Fitting a minibinder to a Mucilaginibacter DNA-binding protein

The surface covered by the binder was a mostly helical patch on a DNA-binding protein from Mucilaginibacter. Two stretches of the target chain formed it, mixing hydrophobic side chains with polar and charged ones.

The target sequence: MTPALKAYIDSWLNEAGQDLLSAQRLREIEPMILDNACFHCQQAIEKYLKAFPIYHGLDIERTHNIIFLLSECANFDPVFATIDPLNINAYAVQGCYPDSNLLPEVEEAKAYYQLALQVRFLVTERVVFA

The starting binder, 88 residues long: MSEKEKKEEKYKKEFEKYNKELQKMLKALEKGEDVDIKDIAKVVNKLWKVLADYEDLGSADKELAKVLSEDLKELAELLKEKKKKKKQ

Folding the sequences together gives this model.
């Protein structure tokens, strides 16, 4: 693996981690904006799931479709087929479409945060630099 | 025993319960039995939830995460083997 490719993968993992930290903070400090916390969970998941195919030599996918990204990851490691994505794709467009139907309760926001932690766990265990 | 320690013990027992269930499914896969991926996913998701609740207590003990990691790696290998046999 070239240093440039490693740095590119690391940038995706780092930005995913920043989104996950943002989601954590928003859930803890700003409970009135739980939809933004869920948006950052979606962003973290998307970036982790993009880093994994890139690590396996694929080009970057320009999509927000988490279900598609999970199926792509499952081609390299079928454990990704056991992940329940919930309704996470609904948060992919949160900033573009103010929609009252995306008013998550505390337990829903917790579920999306736990999903993001599951994705982080699987990806960071499998993306290994020698 | 403190309240935190009682909850830790409760979550460890719950984790062991679901891990035993997962291990039965892994053994069934190893024997070539047809195990529905949706049933596997339900048990895996219960393990994830218990692990999350356990870690939220602030425990430094990483044994449960390590067990889940090993189980999921075994699951991946068994699923890859099943896919190869279907193509032969």
């Amino acid at each position: 693996m070239t240093p440039a490719l490693k740095a590119y993968i690391d940038s995706w993992l780092n930005e995913a981690g920043q989104d996950l930290l943002s989601a954590q903070r928003l859930r803890e400090i700003e409970p009135m904006i739980l939809d933004n916390a869920c948006f950052h969970c979606q962003q973290a998941i998307e970036k982790y799931l993009k880093a994994f195919p890139i690590y396996h030599g694929l080009d970057i996918e320009r999509t927000h479709n988490i279900i598609f990204l999970l199926s792509e990851c499952a081609n390299f490691d079928p454990v990704f087929a056991t992940i329940d994505p919930l309704n996470i794709n609904a948060y992919a467009v949160q900033g573009c479409y103010p929609d009252s139907n995306l008013l998550p309760e505390v337990e829903e926001a917790k579920a999306y945060y736990q999903l993001a932690l599951q994705v982080r766990f699987l990806v960071t265990e499998r993306v290994v630099f020698a | 025993m403190s309240e935190k320690e009682k909850k830790e013990e409760k979550y460890k027992k719950e984790f062991e319960k679901y891990n035993k269930e997962l291990q039965k499914m892994l053994k069934a896969l190893e024997k070539g039995e047809d195990v529905d991926i949706k049933d596997i996913a339900k048990v895996v998701n219960k393990l994830w939830k218990v692990l999350a609740d356990y870690e939220d207590l602030g425990s430094a003990d990483k044994e449960l995460a390590k067990v889940l990691s090993e189980d999921l790696k075994e699951l991946a290998e068994l699923l890859k083997e099943k896919k190869k046999k279907k193509k032969q």

One stretch of the target included Pro78, Val79 and Thr82, and the other included Lys110, Gln114, Gln118, Phe121, Leu122 and Glu125. The binder faced them with its second and third helices. All structures and binding effects described here were computed, not measured. Each design was made from the best one so far, the current lead, and compared with it.

The Leu47Ile variant was judged likely to bind about as well as the starting binder. Neither side chain at this second-helix position kept a steady contact with the target, so exchanging one hydrophobic isomer for the other probably changed little at the interface. The swap was not kept.

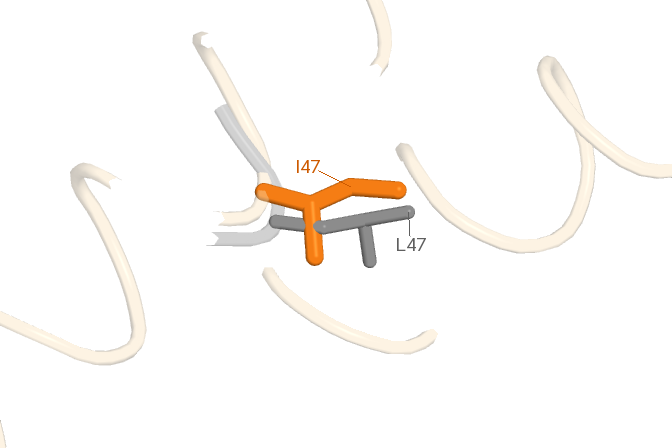
Leu47Ile, with the old side chain gray and the new one orange; target residues are blue in close-ups, but none is near enough to appear here. In every panel, a dashed line is a polar contact in that particular model; only those that persist from model to model count as bonds in the text.

Under Ala76Met, in the third helix, the interface was predicted to become far weaker. Alanine had just grazed the target's Asp77, Pro78 and Val79, and with methionine the binder could not be placed reliably. A light contact need not mean spare room, and the longer side chain probably did not fit.

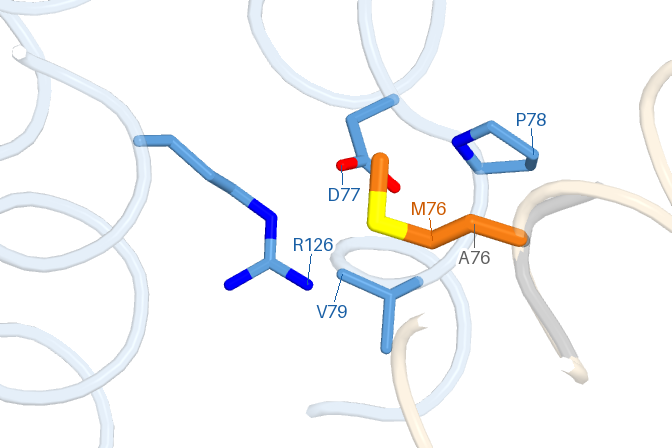
Ala76Met laid onto the earlier design's pose, near target Asp77, Pro78, Val79 and Arg126.

For predicted binding, Trp48Glu was severely detrimental. From the second helix, tryptophan had rested against the target's Gln118, Phe121 and Leu122, whereas the variant had no convincing bound arrangement. Glutamate likely removed hydrophobic packing and put a charge where shedding water would be costly.

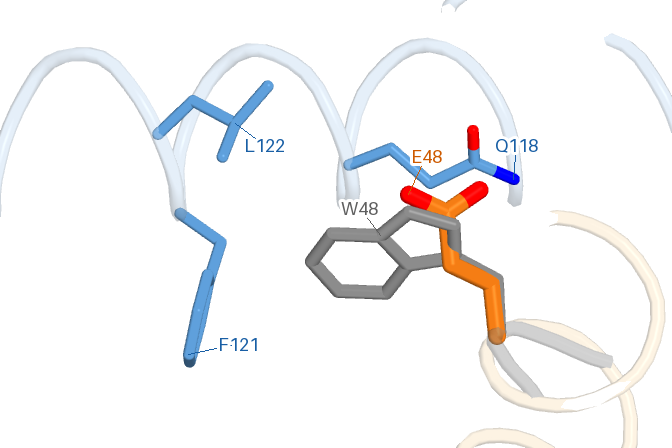
Trp48Glu laid onto the earlier design's pose, beside target Gln118, Phe121 and Leu122.

Together, Ala52Leu, Ser69Tyr, Leu72Gln and Lys73Met were expected to lower affinity sharply. The binder's Ala52, in the second helix, had lain against target Gln114. In the third helix, Ser69 had met target Phe121 and hydrogen-bonded to Glu125, Leu72 had covered target Val79, and Lys73 had brushed target Glu125 and Arg126. No dependable complex emerged. Crowding at the small residues or lost hydrophobic contact could have been responsible, but no single swap could be blamed.

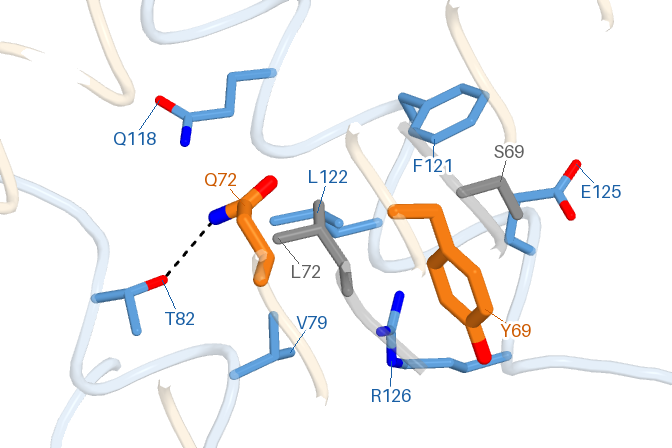
Leu72Gln and Ser69Tyr, with target residues including Val79, Phe121, Leu122 and Glu125.

With Asp53Glu in place, the binder outperformed the current lead in predicted binding, and the swap was carried forward. Both acids formed a salt bridge from the second helix to the target's Lys110, so the contacts alone did not explain the gain. Glutamate's extra methylene may have let the charges meet with less strain.

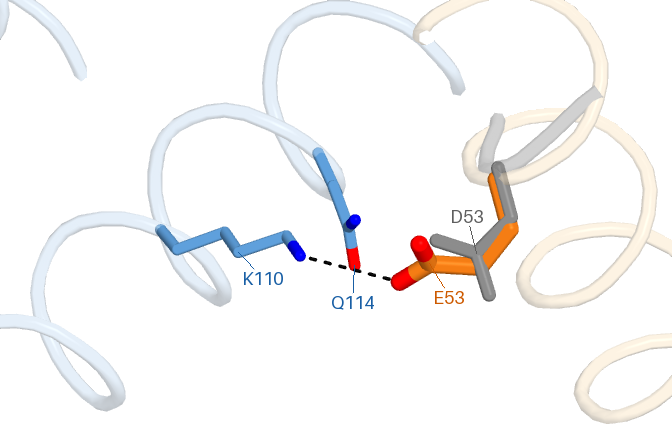
Asp53Glu beside target Lys110 and Gln114.

Val44Thr, compared with the current lead, was predicted to reduce affinity greatly. This second-helix valine had only skimmed the target's Thr82, yet the variant's placement became uncertain. So faint a contact hardly accounted for the loss. Threonine has nearly valine's shape but trades a methyl for a hydroxyl, which may have been unwelcome in a sheltered spot.

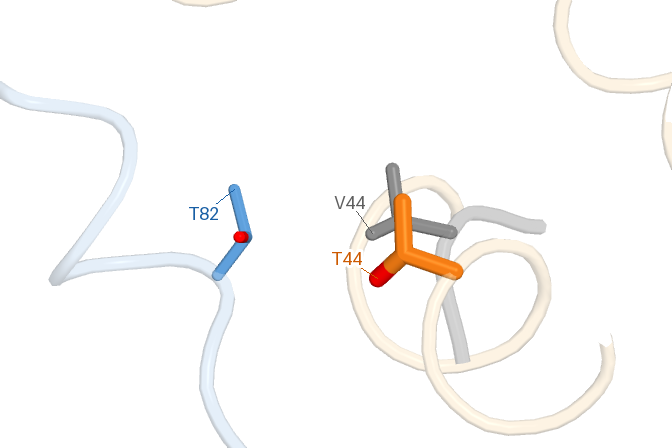
Val44Thr next to target Thr82.

The Glu53Phe variant was predicted to bind far less avidly than the current lead. Glutamate had paired with the target's Lys110, and with phenylalanine no trustworthy binding mode was found. An uncharged ring cannot form that salt bridge, which suggested that charge mattered here more than bulk.

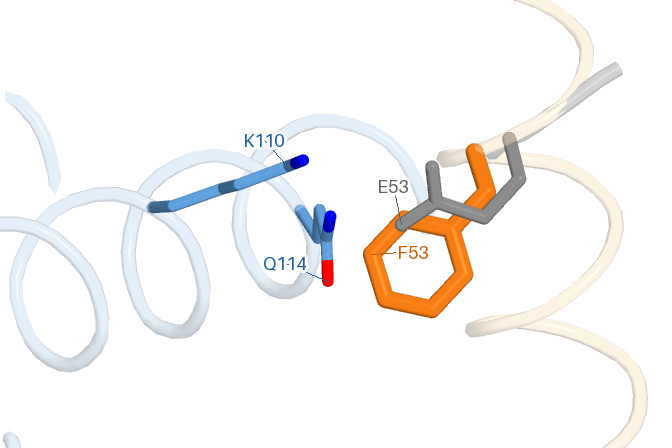
Glu53Phe with target Lys110 and Gln114.

Under Ala41Asn, the modelled interface became much weaker. Alanine, in the second helix, had sat against the target's Thr82, while the asparagine variant did not settle into a clear position. Its larger amide side chain may have been hard to accommodate where the chains came close.

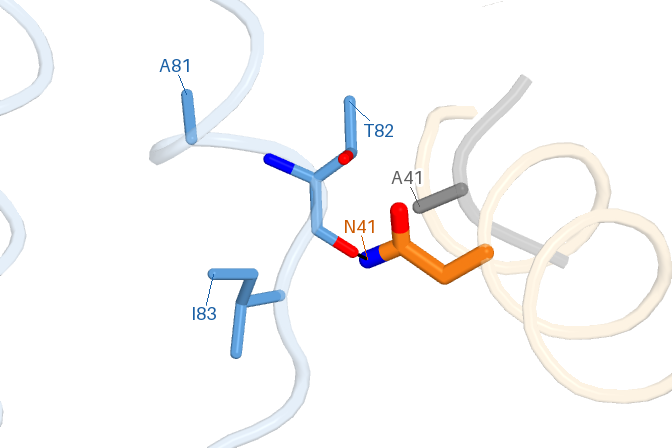
Ala41Asn near target Ala81, Thr82 and Ile83.

For computed binding, Trp48Phe was beneficial, and this design became the current lead. Phenylalanine kept tryptophan's contacts with the target's Gln118, Phe121 and Leu122. Around it, the binder's Leu51 now met target Phe121, and the binder's Asn45 and Glu53 gained hydrogen bonds to target Gln118 and Gln114, respectively. The smaller ring plausibly let the second helix seat more closely while still covering the hydrophobic patch.

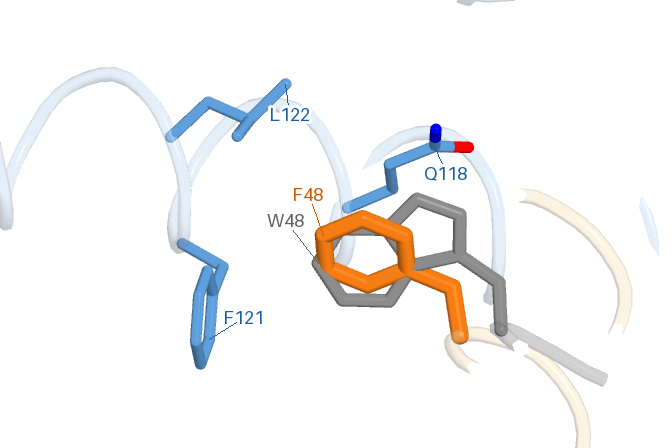
Trp48Phe beside target Gln118, Phe121 and Leu122.

Ala65Leu, in the binder's third helix, was expected to lower affinity substantially. Alanine had scarcely reached the target's Phe121, whereas leucine pressed against it, and the binder's Leu51 and Ser69 lost their packing on that ring. Binder Glu55 gained a salt bridge to target Arg120, and binder Ala76 settled on target Pro78. Leucine seemed to have won its contact by displacing better ones.

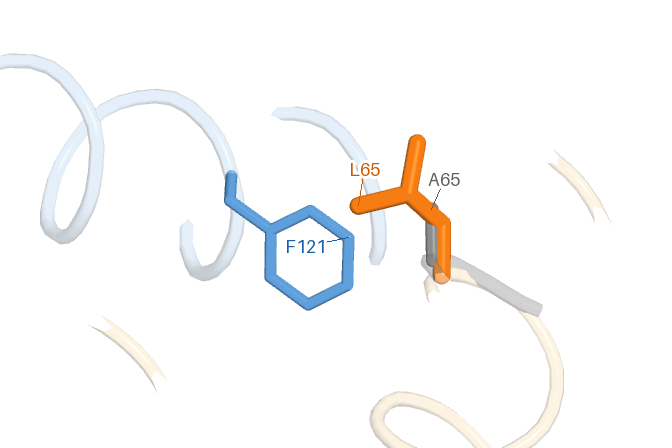
Ala65Leu next to target Phe121.

With Phe48Gln, Glu53Asp, Ala65Val and Lys80Arg in place, the binder was predicted to fall far behind the current lead. It could not be positioned with confidence. The swaps removed the ring facing target Phe121 and Leu122, shortened the acid reaching target Lys110 and Gln114, enlarged the alanine near Phe121, and replaced a third-helix lysine lying on target Pro78. Earlier designs made the first three suspect, but their shares could not be separated.

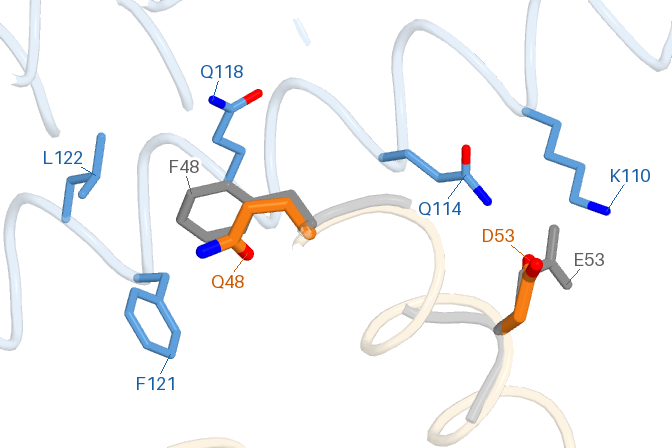
Phe48Gln and Glu53Asp laid onto the earlier design's pose, with target Lys110, Gln114, Gln118, Phe121 and Leu122.

The combination of Phe48Leu, Lys49Glu, Ala65Arg and Ala76Ser was predicted to reduce affinity greatly. Binder Leu48 still met target Gln118 and Phe121 but no longer reached Leu122. Binder Glu49, like the lysine before it, only brushed target Gln114, and now grazed Gln118 too. Binder Arg65 lay along target Phe121 and formed a salt bridge with Glu125, while binder Ser76 hydrogen-bonded to target Asp77.

Elsewhere, binder Val44 gained packing on target Thr82, but binder Asn45, Ala52 and Ser69 lost their respective contacts with target Gln118, Gln114 and Phe121. The new polar links apparently could not repay the disturbed fit, whichever swaps had caused it.

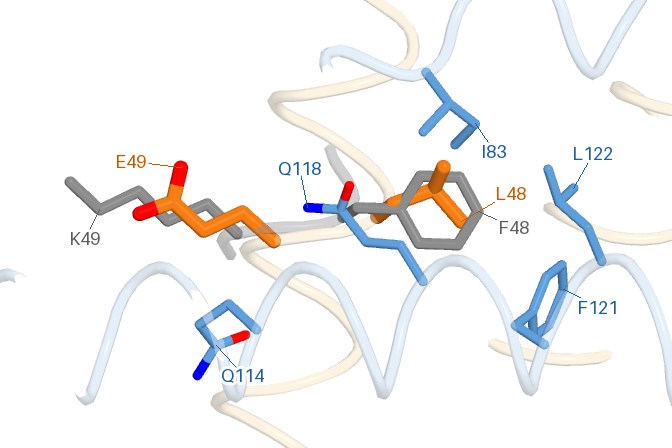
Phe48Leu and Lys49Glu, with target Ile83, Gln114, Gln118, Phe121 and Leu122.

The Asn45Ser variant was expected to bind much less avidly than the current lead. From the second helix, asparagine had bridged both stretches of the target, hydrogen-bonding to the Thr82 backbone and to Gln118. The shorter serine made no lasting contact. The binder's Ala52 and Glu53 also lost their hold on target Gln114, although its Ile37 and Ile40 gained packing on target Thr82. In this setting, removing the bridge may have tipped the helix toward Thr82 at the expense of its other end.

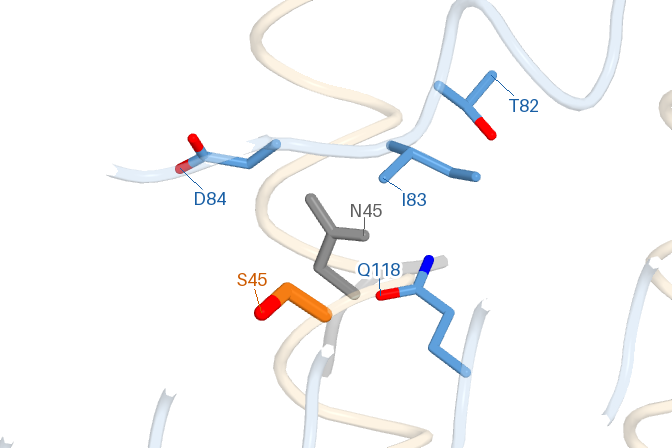
Asn45Ser among target Thr82, Ile83, Asp84 and Gln118.

Under Ala41Ser, Asn45Thr, Lys49Met and Leu72Met, the interface was predicted to become stronger, and all four swaps passed into the current lead. Binder Ser41 kept alanine's packing on target Thr82 and added a hydrogen bond to its backbone. Binder Thr45 gave up asparagine's hydrogen bonds and merely grazed target Asp84, while binder Met49 stayed in faint contact with target Gln114. Binder Met72 retained target Val79 and also reached Leu122, and the binder's Ile37 and Ile40 closed onto target Thr82.

Ser41 may have replaced the backbone bond lost at position 45, and the flexible Met72 may have linked the two hydrophobic areas. Neither was tried alone, so the credit belonged to the set.

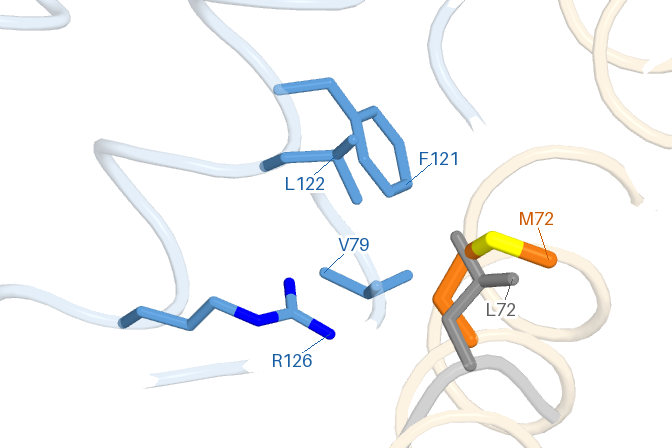
Leu72Met with target Val79, Phe121, Leu122 and Arg126.

For predicted binding, Thr45Tyr was detrimental. Threonine had hardly met the target's Asp84, whereas tyrosine reached over to lie on target Gln114. Binder Ala52 lost its packing on that glutamine and binder Glu53 its hydrogen bond, although binder Leu75 gained packing on target Thr82. The large ring seemed to compete for a residue that was already well engaged.

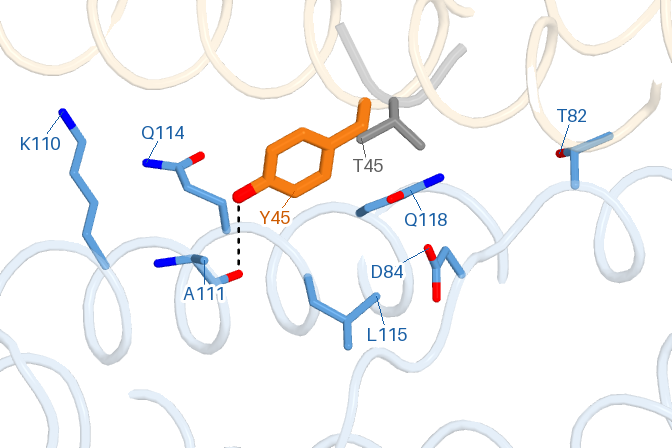
Thr45Tyr among target residues including Thr82, Asp84, Gln114 and Gln118.

Ala76Ser on its own was expected to leave affinity intact, and the current lead kept its alanine. In place of light contacts with the target's Asp77, Pro78 and Val79, serine made a hydrogen bond to Asp77. An interfacial hydrogen bond often just replaces bonds to water, which could explain the even result. Unlike methionine, serine was apparently small enough to fit.

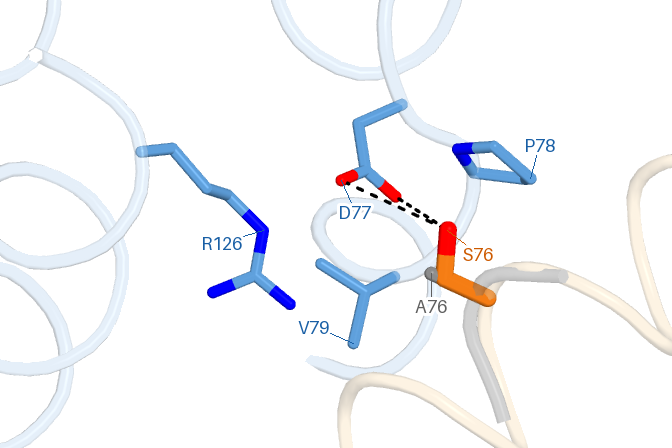
Ala76Ser near target Asp77, Pro78, Val79 and Arg126.

With Phe48Met, Leu51Ala, Ala76Gly and Leu79Ala in place, the binder badly underperformed the current lead in predicted binding. No reliable complex was obtained. The binder's Phe48 and Leu51 had both covered target Phe121, while its Leu79 had rested on target Pro78, with Ala76 close by. Trimming them probably thinned the packing from both helices, and glycine can also loosen a helix, but the individual effects remained unresolved.

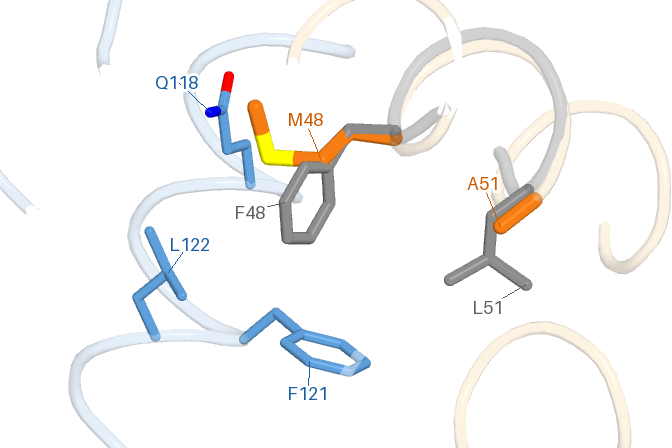
Phe48Met and Leu51Ala laid onto the earlier design's pose, beside target Gln118, Phe121 and Leu122.

Leu75Phe, compared with the current lead, was predicted to reduce affinity. This third-helix leucine had lightly touched the target's Val79 and Thr82. Phenylalanine pressed on Thr82, and the binder shifted. Its Lys38 gained a salt bridge to target Asp84, and its Thr45 and Phe48 met target Gln114 and Leu117, respectively. However, target Thr82 lost the packing from binder Ile37 and Ile40 and the backbone hydrogen bond from binder Ser41. That arrangement was probably worth more than its replacements.

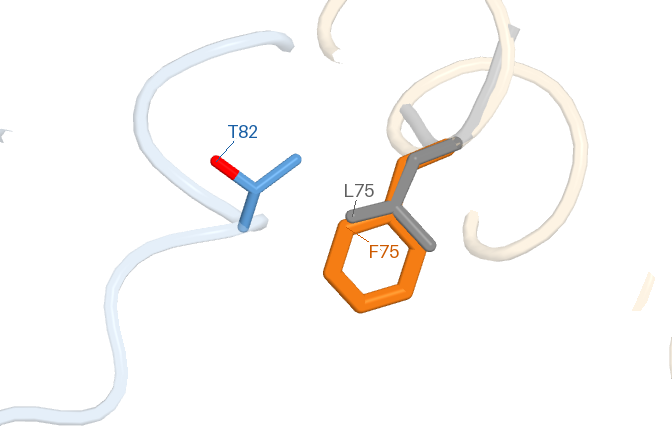
Leu75Phe beside target Thr82, with the old binder laid onto the new pose.

The best design overall carried Ala41Ser, Asn45Thr, Trp48Phe, Lys49Met, Asp53Glu and Leu72Met. It was predicted to bind far better than the starting binder, and its interface was modelled with confidence.

Its sequence: MSEKEKKEEKYKKEFEKYNKELQKMLKALEKGEDVDIKDISKVVTKLFMVLAEYEDLGSADKELAKVLSEDMKELAELLKEKKKKKKQ

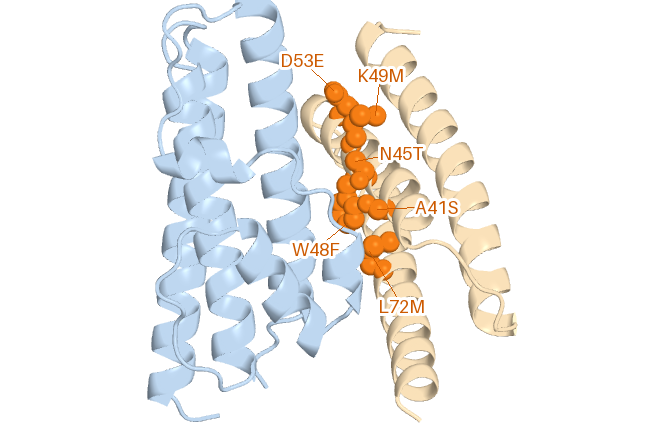
The whole final complex, with the target pale blue, the binder pale orange and the side chains that differ from the start as orange spheres.

The predictions favored a binder with a hydrophobic center and well-placed polar groups on either side. At the center, a compact aromatic ring at binder position 48 covered target Gln118, Phe121 and Leu122, while binder Leu51 and Ser69 also met Phe121 and the serine bonded to target Glu125. On one side, glutamate at binder position 53 reached target Lys110 and Gln114, with Ala52 beside it. On the other, binder Ile37, Ile40 and a small residue at 41 gathered around target Thr82. Binder Met72 spanned target Val79 and Leu122, and binder Leu79 and Lys80 covered target Pro78. Ser41 and Met72 were supported only as part of a set.

The predictions also favored keeping binder positions 65 and 76 small and position 44 nonpolar. They disfavored an acid at 48, a hydrophobic ring at 53, asparagine at 41, a lone change from asparagine to serine at 45, and bulky rings at 45 or 75. On this surface, a larger side chain that gained its own contact often cost its neighbors theirs.